A binder for this site on the bacterial RelE/StbE replicon stabilization toxin faces a mixed chemical problem. Acidic side chains and backbone polar groups lie along the strands, beside helices that present tryptophan, aliphatic and basic residues. Covering nonpolar surface is generally favorable, but any polar group stripped of water along the way needs a new partner.

Target sequence: MTYELEFDPRAWREWQKPGETVKKQFKNKLQQIVQNLRIESARLSDLPDCYKIKLKASGYRLVYQVRDSVVVVYVIAIGKREKAAVYHQANKRL

Starting nanobody (VHH): EVQLVESGGGVVQPGRSLRLSCAASGFTISSYSMHWVRQAPGKGLEWIGNITARGATYYNPSLKSLVTISRDDSTNTLYLQMNSLRAEDTAIYYCARASGILGFAPGDYDSWGKGTLVTVSS

Folding the sequences together gives this model.
């Protein structure tokens, strides 16, 4: 079963901020993730069924949640800066 | 065979509204992410927005208040409603079917229509 990708409205606004290189890197990883949803090494233990994507060179992070009931990978938050700020934003949006 | 045919383009005055249609055949549009993309003269492709198979819509933020994407599953037709048209909205408008889950670049679409020209006189 192929999961669809959806964005929190606030995450969609954040998606607009990075340049095309960062967007392409996230796009490539998200395309892989909808085929292999749960990467355990990237699990965020404090958030239910949530995982991170970190782009090392740019410092951008993306948090997604796997929502099996609706067959969706849900992008909750995207940010550059310390990981705690992005995870705090993701928690507030759940 | 998969076909996408846009219609509804033409010459309109600034400030007016226009609804474009995209008739799909050879596949069920509610099974795919369907997109609208435009190309202004001398410019690259600009993504307008999409409607997912589940019916969720996403828009280019520069166009968000001006456009609405919908579809009619019973007629297999995609729509683009454009309001408050400006001269800068003059472009060829294409509907496209995403080959994957994201359709923000030209290589993300496996089927395109031929486009419909919209000219907004300033």
């Amino acid at each position: 079963m192929t999961y669809e990708l959806e964005f929190d409205p606030r995450a969609w606004r954040e998606w607009q901020k990075p340049g095309e290189t960062v967007k392409k890197q996230f796009k490539n990883k998200l395309q892989q993730i909808v085929q292999n949803l749960r990467i355990e090494s990237a699990r965020l233990s404090d958030l239910p069924d949530c995982y991170k994507i970190k782009l090392k060179a740019s410092g951008y992070r993306l948090v997604y949640q796997v929502r099996d009931s609706v067959v969706v990978v849900y992008v909750i938050a995207i940010g550059k800066r310390e990981k705690a700020a992005v995870y705090h934003q993701a928690n507030k949006r759940l | 065979e998969v076909q996408l045919v846009e219609s509804g383009g033409g010459v309109v005055q600034p400030g007016r509204s226009l609804r474009l249609s995209c008739a799909a055949s050879g596949f069920t549009i509610s099974s795919y992410s369907m997109h609208w993309v435009r190309q202004a003269p001398g410019k690259g492709l600009e993504w307008i927005g999409n409607i997912t198979a589940r019916g969720a819509t996403y828009y280019n933020p520069s166009l968000k208040s001006l456009v609405t994407i919908s579809r009619d599953d019973s007629t297999n037709t995609l729509y683009l409603q454009m309001n408050s048209l400006r001269a800068e909205d003059t472009a060829i408008y294409y509907c496209a079917r995403a080959s994957g889950i994201l359709g923000f670049a030209p290589g993300d679409y496996d089927s395109w229509g031929k486009g419909t020209l919209v000219t907004v006189s300033s």

Each design was compared with the parent sequence, meaning the best one up to that point. All structures and outcomes reflected how a predictive model saw the interface, and none was measured in a laboratory. Numbering is sequential along each chain, and every replacement was made in the binder.

## Design 1: position 102

Replacing L with I at position 102, in CDR3, left predicted binding essentially unchanged. The leucine had rested against target L5 and K27; isoleucine kept both contacts and also reached L30. The two isomers appeared to serve equally well as nonpolar filling, and the parent sequence kept leucine.

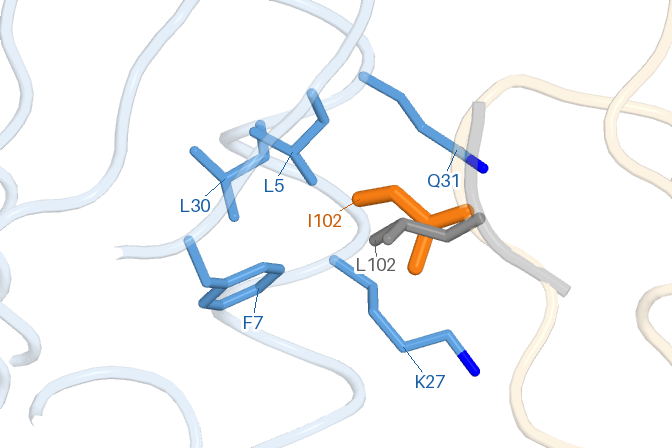
L to I at position 102, with the old side chain in gray, the new one in orange, and target residues including L5, K27 and L30 in blue. The close-ups each come from a single predicted structure, whose polar contacts are dashed; the text follows the consensus of the predictions, so the two can differ.

## Design 2: position 58

With Y to V at position 58, in CDR2, the design ranked far lower. The tyrosine had lain against target E6, F7 and W12 and made a hydrogen bond to the F7 backbone. The variant could not be placed reliably, but valine's lack of both ring and hydroxyl offered a likely explanation.

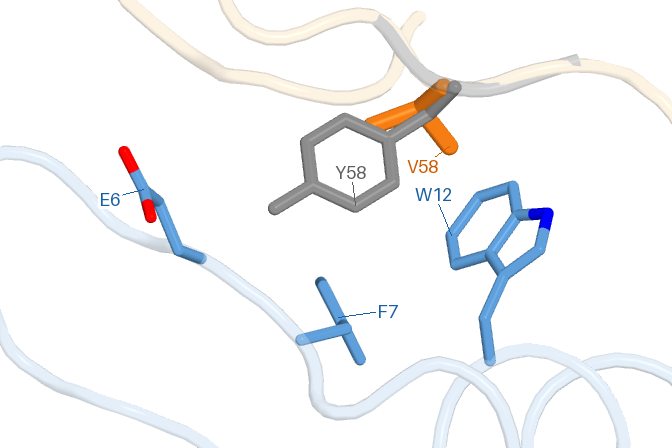
Y to V at position 58, with the variant laid onto the earlier pose beside target E6, F7 and W12.

## Design 3: position 53

A to H at position 53, in CDR2, ranked level with the parent sequence and was not kept. Alanine had hydrogen-bonded to target E4 through its own backbone. Histidine retained that bond, added another and packed against E4, as binder T52 now did too. These extra contacts brought no evident advantage.

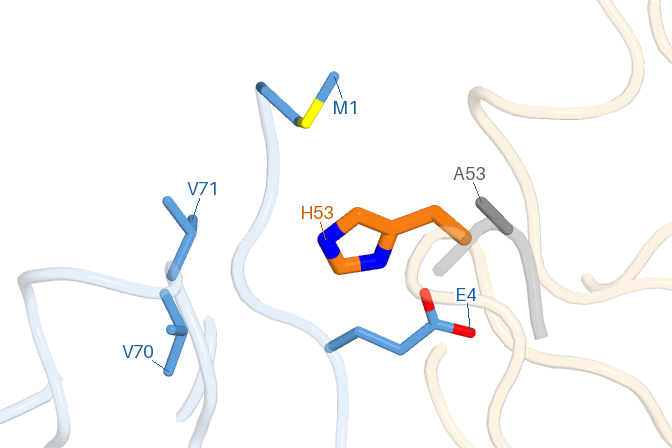
A to H at position 53, near target M1, E4, V70 and V71.

## Design 4: position 52

The calculation disfavored T to V at position 52, in CDR2. Threonine had formed a hydrogen bond with target E4, and no dependable pose emerged for the variant. Because valine has nearly the same shape, with a methyl in place of the hydroxyl, the loss probably reflected polarity more than size.

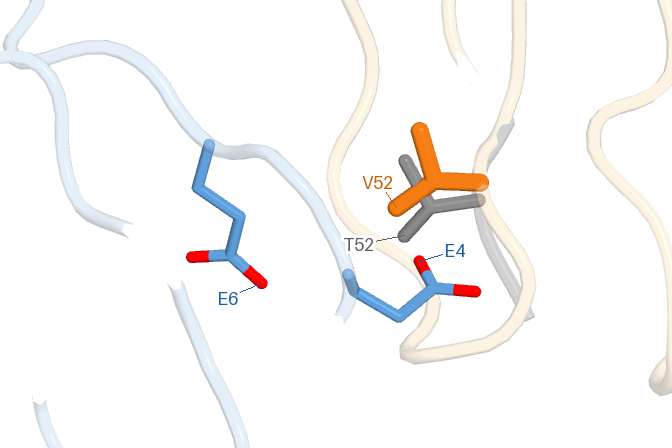
T to V at position 52, beside target E4 and E6.

## Design 5: position 53

A to R at position 53 improved predicted binding and entered the parent sequence. Arginine preserved alanine's backbone hydrogen bond to target E4, packed along that glutamate and formed a salt bridge with it. It also hydrogen-bonded to the backbone of target T2, while binder T52 gained packing on E4. Since histidine had added contacts without benefit, arginine's positive charge and longer reach were the plausible difference.

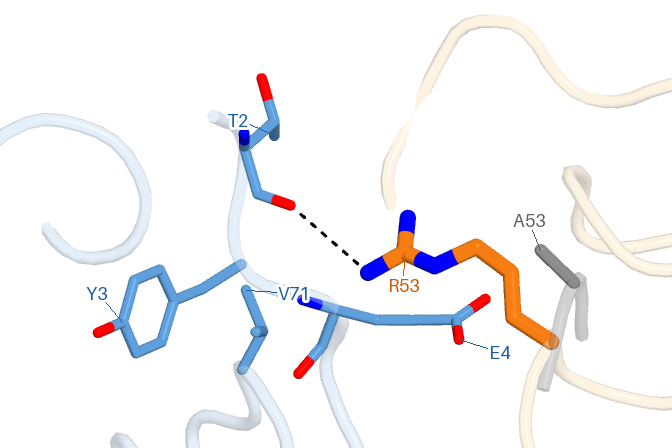
A to R at position 53, with target T2, Y3, E4 and V71.

## Design 6: position 58

Y to A at position 58 was far inferior by the score. A methyl group could hardly reproduce tyrosine's coverage of target E6, F7 and W12, and could not supply its hydrogen bond to the F7 backbone. The position of the altered binder was too uncertain for new contacts to be assigned.

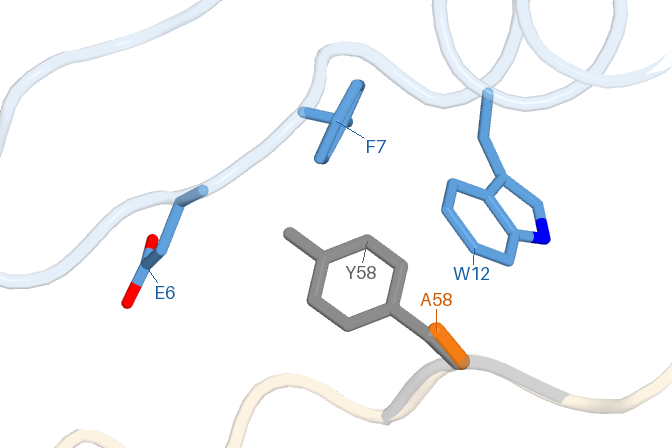
Y to A at position 58, with the variant superimposed on the earlier pose near target E6, F7 and W12.

## Design 7: position 54

The design carrying R to L at position 54, in CDR2, underperformed in silico. Arginine had formed a salt bridge with target E6 and touched V70. Leucine lay against target E4 instead, and binder A56 came into contact with E6. The lost charge pair may have mattered, as may the placing of a bulky nonpolar group beside a carboxylate.

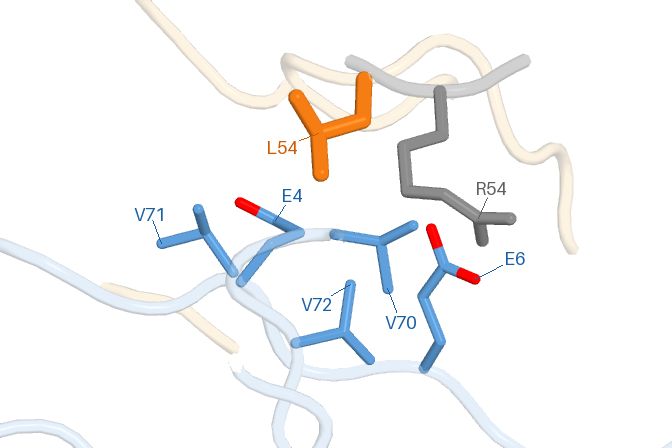
R to L at position 54, among target E4, E6 and V70 to V72.

## Design 8: position 33

S to V at position 33, in CDR1, made no appreciable difference to the ranking, and serine stayed. Both side chains only grazed target E4, so there was apparently little to gain or lose. The contact between binder R54 and target V70 disappeared at no visible cost.

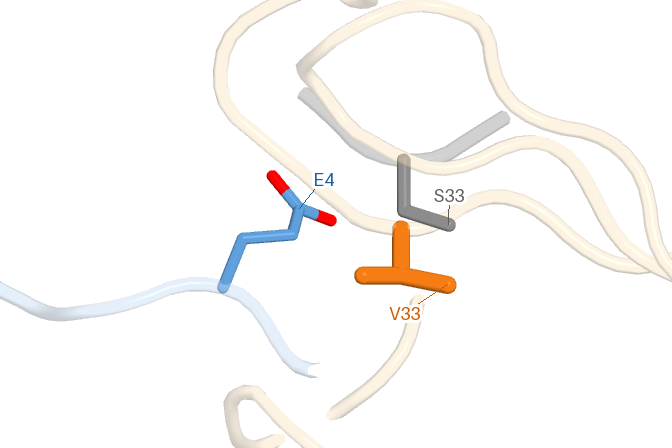
S to V at position 33, next to target E4.

## Design 9: position 58

Predicted binding was greatly reduced by Y to W at position 58. Where tyrosine had fitted against target E6, F7 and W12, tryptophan yielded no trustworthy arrangement of the complex. Aromatic character alone therefore seemed insufficient. The indole is larger and holds its donor in a different place, which may have prevented the hydrogen bond to the F7 backbone.

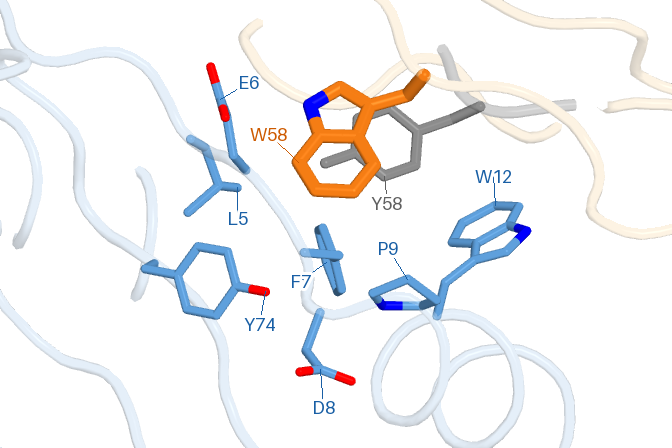
Y to W at position 58, with target residues including E6, F7, P9 and W12.

## Design 10: position 105

A to F at position 105, in CDR3, ranked far higher and was carried forward alongside R53. Alanine had made no consistent contact with the target. The phenyl ring met L5 and F7 on the target's strand together with W15, K27 and L30 on its helices, suggesting that it filled a largely nonpolar hollow between them.

The surrounding contacts also shifted. Binder T52 gained packing against target E6 and binder I101 against V73, while binder L102 exchanged target L5 for Q31.

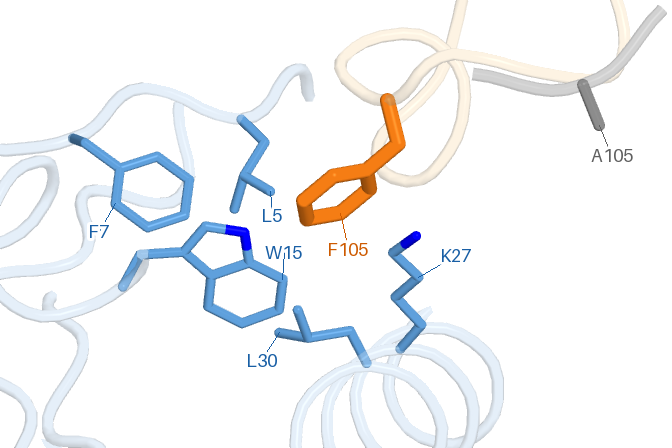
A to F at position 105, with the old binder laid onto the new pose among target L5, F7, W15, K27 and L30.

## Design 11: position 58

Y to V at position 58, now in the presence of R53 and F105, ranked lower than the parent sequence. This time a pose was obtained: valine touched target W12 but lacked tyrosine's packing and backbone hydrogen bond at F7. The added contacts elsewhere may have cushioned the loss without making up for it.

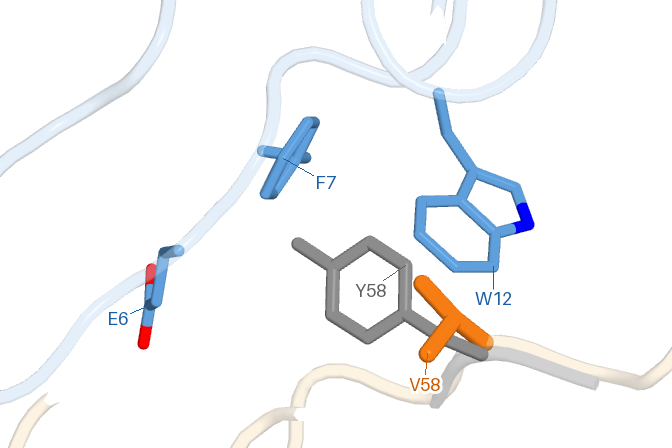
Y to V at position 58, facing target E6, F7 and W12.

## Design 12: position 53

R to W at position 53 was disfavored by the calculation. In this parent sequence, arginine paired with target E4 and hydrogen-bonded to the backbone of V70 and V71. Tryptophan still packed against E4 and formed hydrogen bonds with it, but the salt bridge and the links to both valines were gone. As with histidine, a ring seemed unable to do the work of a flexible cation.

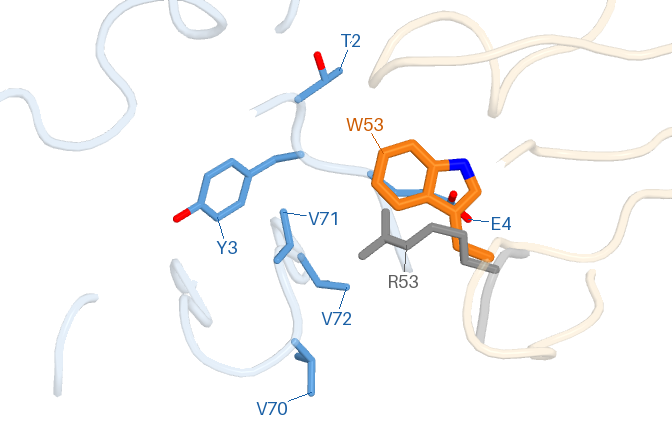
R to W at position 53, with target residues including E4, V70 and V71.

## Design 13: position 105

Replacing F with T at position 105 sharply reduced predicted binding. Of the ring's partners, target L5, F7, W15, K27 and L30, threonine merely brushed K27. Binder L102 returned to target L5 and binder Y58 to E6, while binder I101 lost V73. The interface thus partly reverted to its pattern with alanine, consistent with an empty hollow.

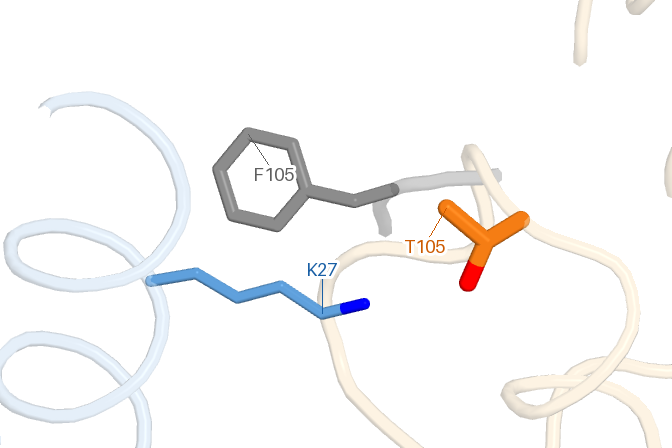
F to T at position 105, with the old binder superimposed on the new pose beside target K27.

## Design 14: position 105

F to I at position 105 underperformed by a wide margin in silico. Isoleucine reached target W15 and K27 but missed L5, F7 and L30. Packing of binder T52 on target E6 and of binder I101 on V73 was also lost. Hydrophobicity was apparently not enough without a ring's length and breadth.

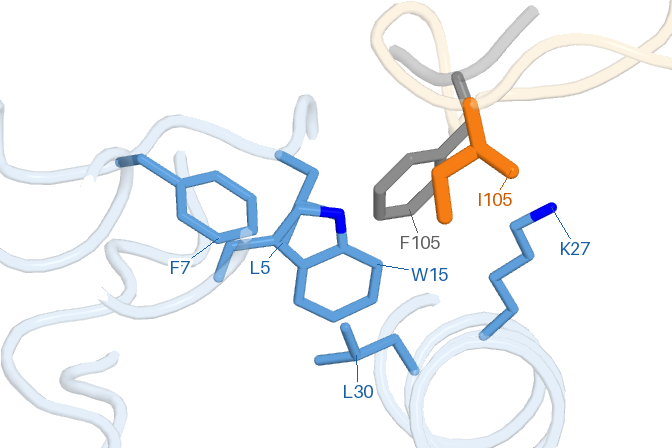
F to I at position 105, among target L5, F7, W15, K27 and L30.

## Design 15: position 102

The calculation strongly disfavored L to Q at position 102. Leucine had leaned on target K27 and Q31, whereas glutamine found no lasting partner. Elsewhere, binder T52 and I101 lost their packing on target E6 and V73, respectively, and binder R53 lost its hydrogen bond to V71. Given the earlier tolerance of isoleucine, a nonpolar side chain here probably helped to seat the wider interface.

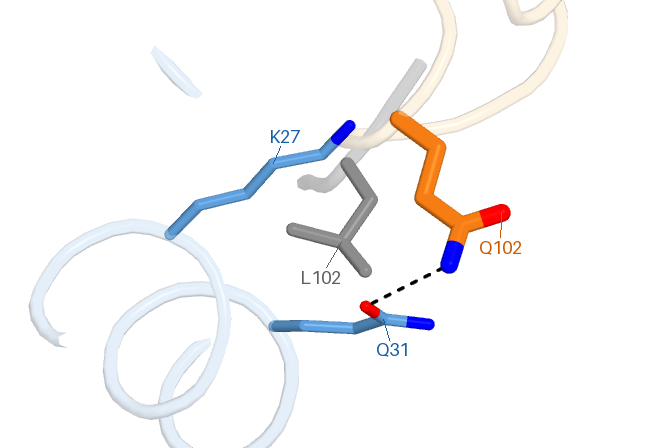
L to Q at position 102, beside target K27 and Q31.

## Design 16: position 108

D to Y at position 108, in CDR3, was superior by the score and joined R53 and F105 in the parent sequence. Aspartate had formed a salt bridge with target K27 in the starting design, but by this stage it had no regular contact. Tyrosine packed against K27, and binder I101 gained a contact with target E4. Lysine offers a hydrocarbon stem as well as a charge, and the ring may have made use of that surface.

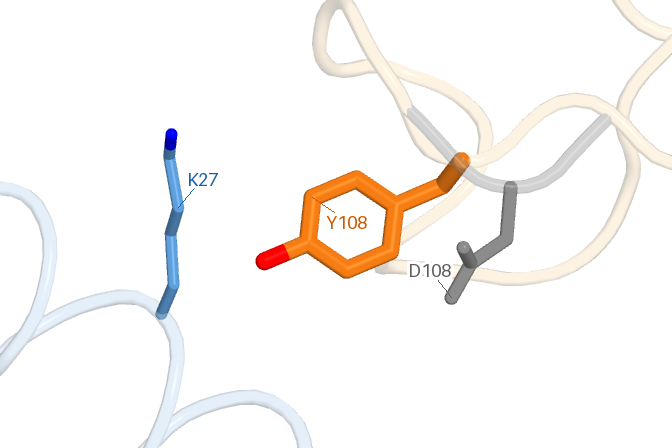
D to Y at position 108, next to target K27.

## Design 17: position 54

R to G at position 54 left predicted binding about the same, and arginine was retained. Glycine gave up the salt bridge to target E6 and the packing on E6 and V70, while binder R53 gained a hydrogen bond to the backbone of target T2. The salt bridge thus seemed dispensable here. Leucine's earlier penalty may have come from its nonpolar bulk, although the parent sequences differed.

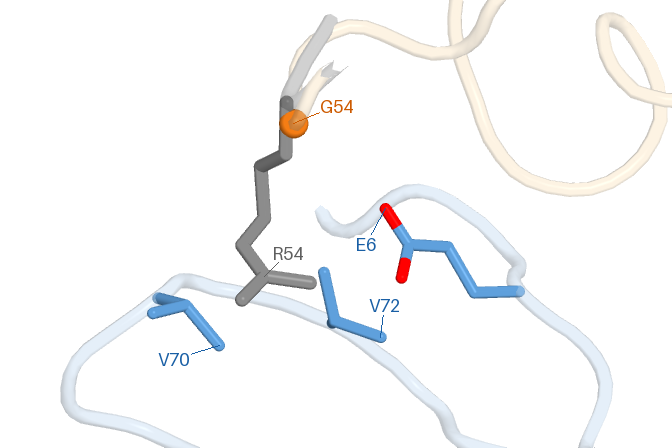
R to G at position 54, with target E6, V70 and V72.

## Design 18: position 105

F to W at position 105 was neither favored nor disfavored, so phenylalanine remained. The indole kept target W15, K27 and L30 but not L5 or F7. Binder Y58 gained packing on target E6, binder L102 lost K27, and binder S33 and R53 rearranged their contacts with E4. The site appeared to accept either aromatic group with some adjustment.

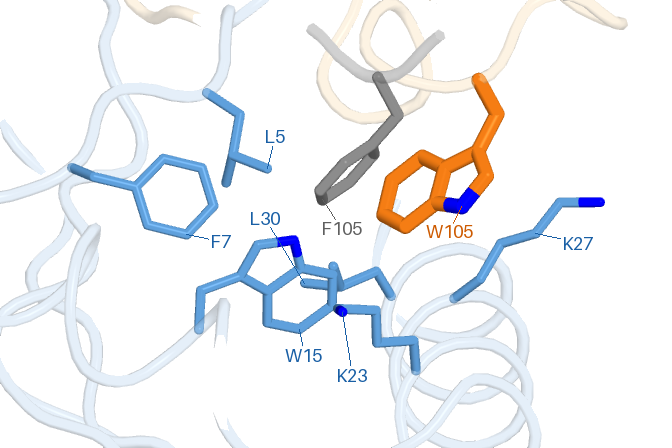
F to W at position 105, among target L5, F7, W15, K23, K27 and L30.

## Design 19: position 59

With Y to K at position 59, in CDR2, the ranking held steady, and the replacement was not adopted. Each residue had only a glancing contact with target W12, which probably explained the tolerance of such different chemistry. Binder I101 lost its contact with target E4 without apparent penalty.

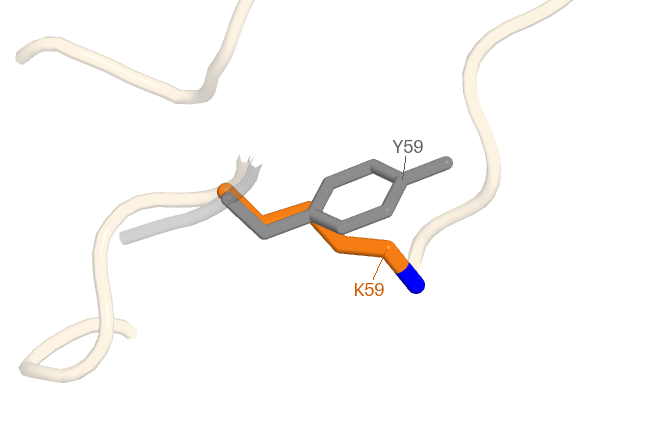
Y to K at position 59, with no target residue near enough to be drawn.

## What the predictions favored

The best design overall was design 16, which ranked far higher than the start and had a confidently predicted interface. It carried A to R at position 53, A to F at position 105 and D to Y at position 108.

Final sequence: EVQLVESGGGVVQPGRSLRLSCAASGFTISSYSMHWVRQAPGKGLEWIGNITRRGATYYNPSLKSLVTISRDDSTNTLYLQMNSLRAEDTAIYYCARASGILGFFPGYYDSWGKGTLVTVSS

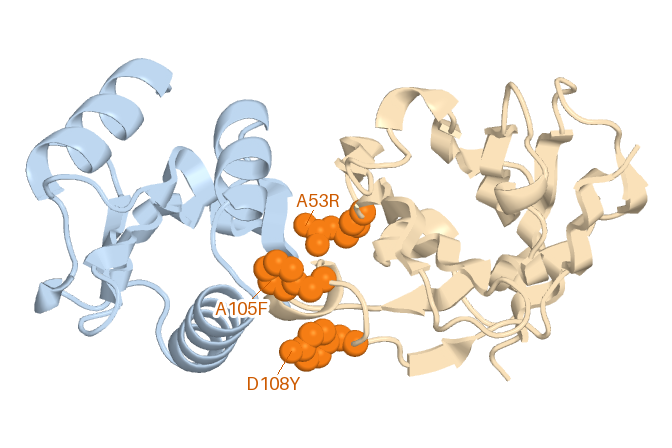
The whole final complex, with the target in pale blue, the binder in pale orange and the side chains that differ from the start as orange spheres.

For the nonpolar part of the site, the predictions favored a large aromatic residue, F or W, at binder position 105, against target W15, K27 and L30. Around it they favored an aliphatic residue at 102 and tyrosine over aspartate at 108. Binder I101, F104 and W47 also covered nonpolar target surface, but they were never varied, so their preferences remained unknown.

Along the acidic strand, the predictions favored specific polar partners: arginine at binder position 53 for target E4 and the nearby backbone, threonine's hydroxyl at 52, and tyrosine at 58, which combined packing on target F7 and W12 with a hydrogen bond to the F7 backbone. Binder positions 33 and 59 tolerated the replacements tried, and 54 accepted glycine.

The choices to avoid, by these calculations, were a small or β-branched residue at 105, glutamine at 102, valine at 52, leucine at 54, tryptophan in place of arginine at 53, and either smaller or larger substitutes for the tyrosine at 58.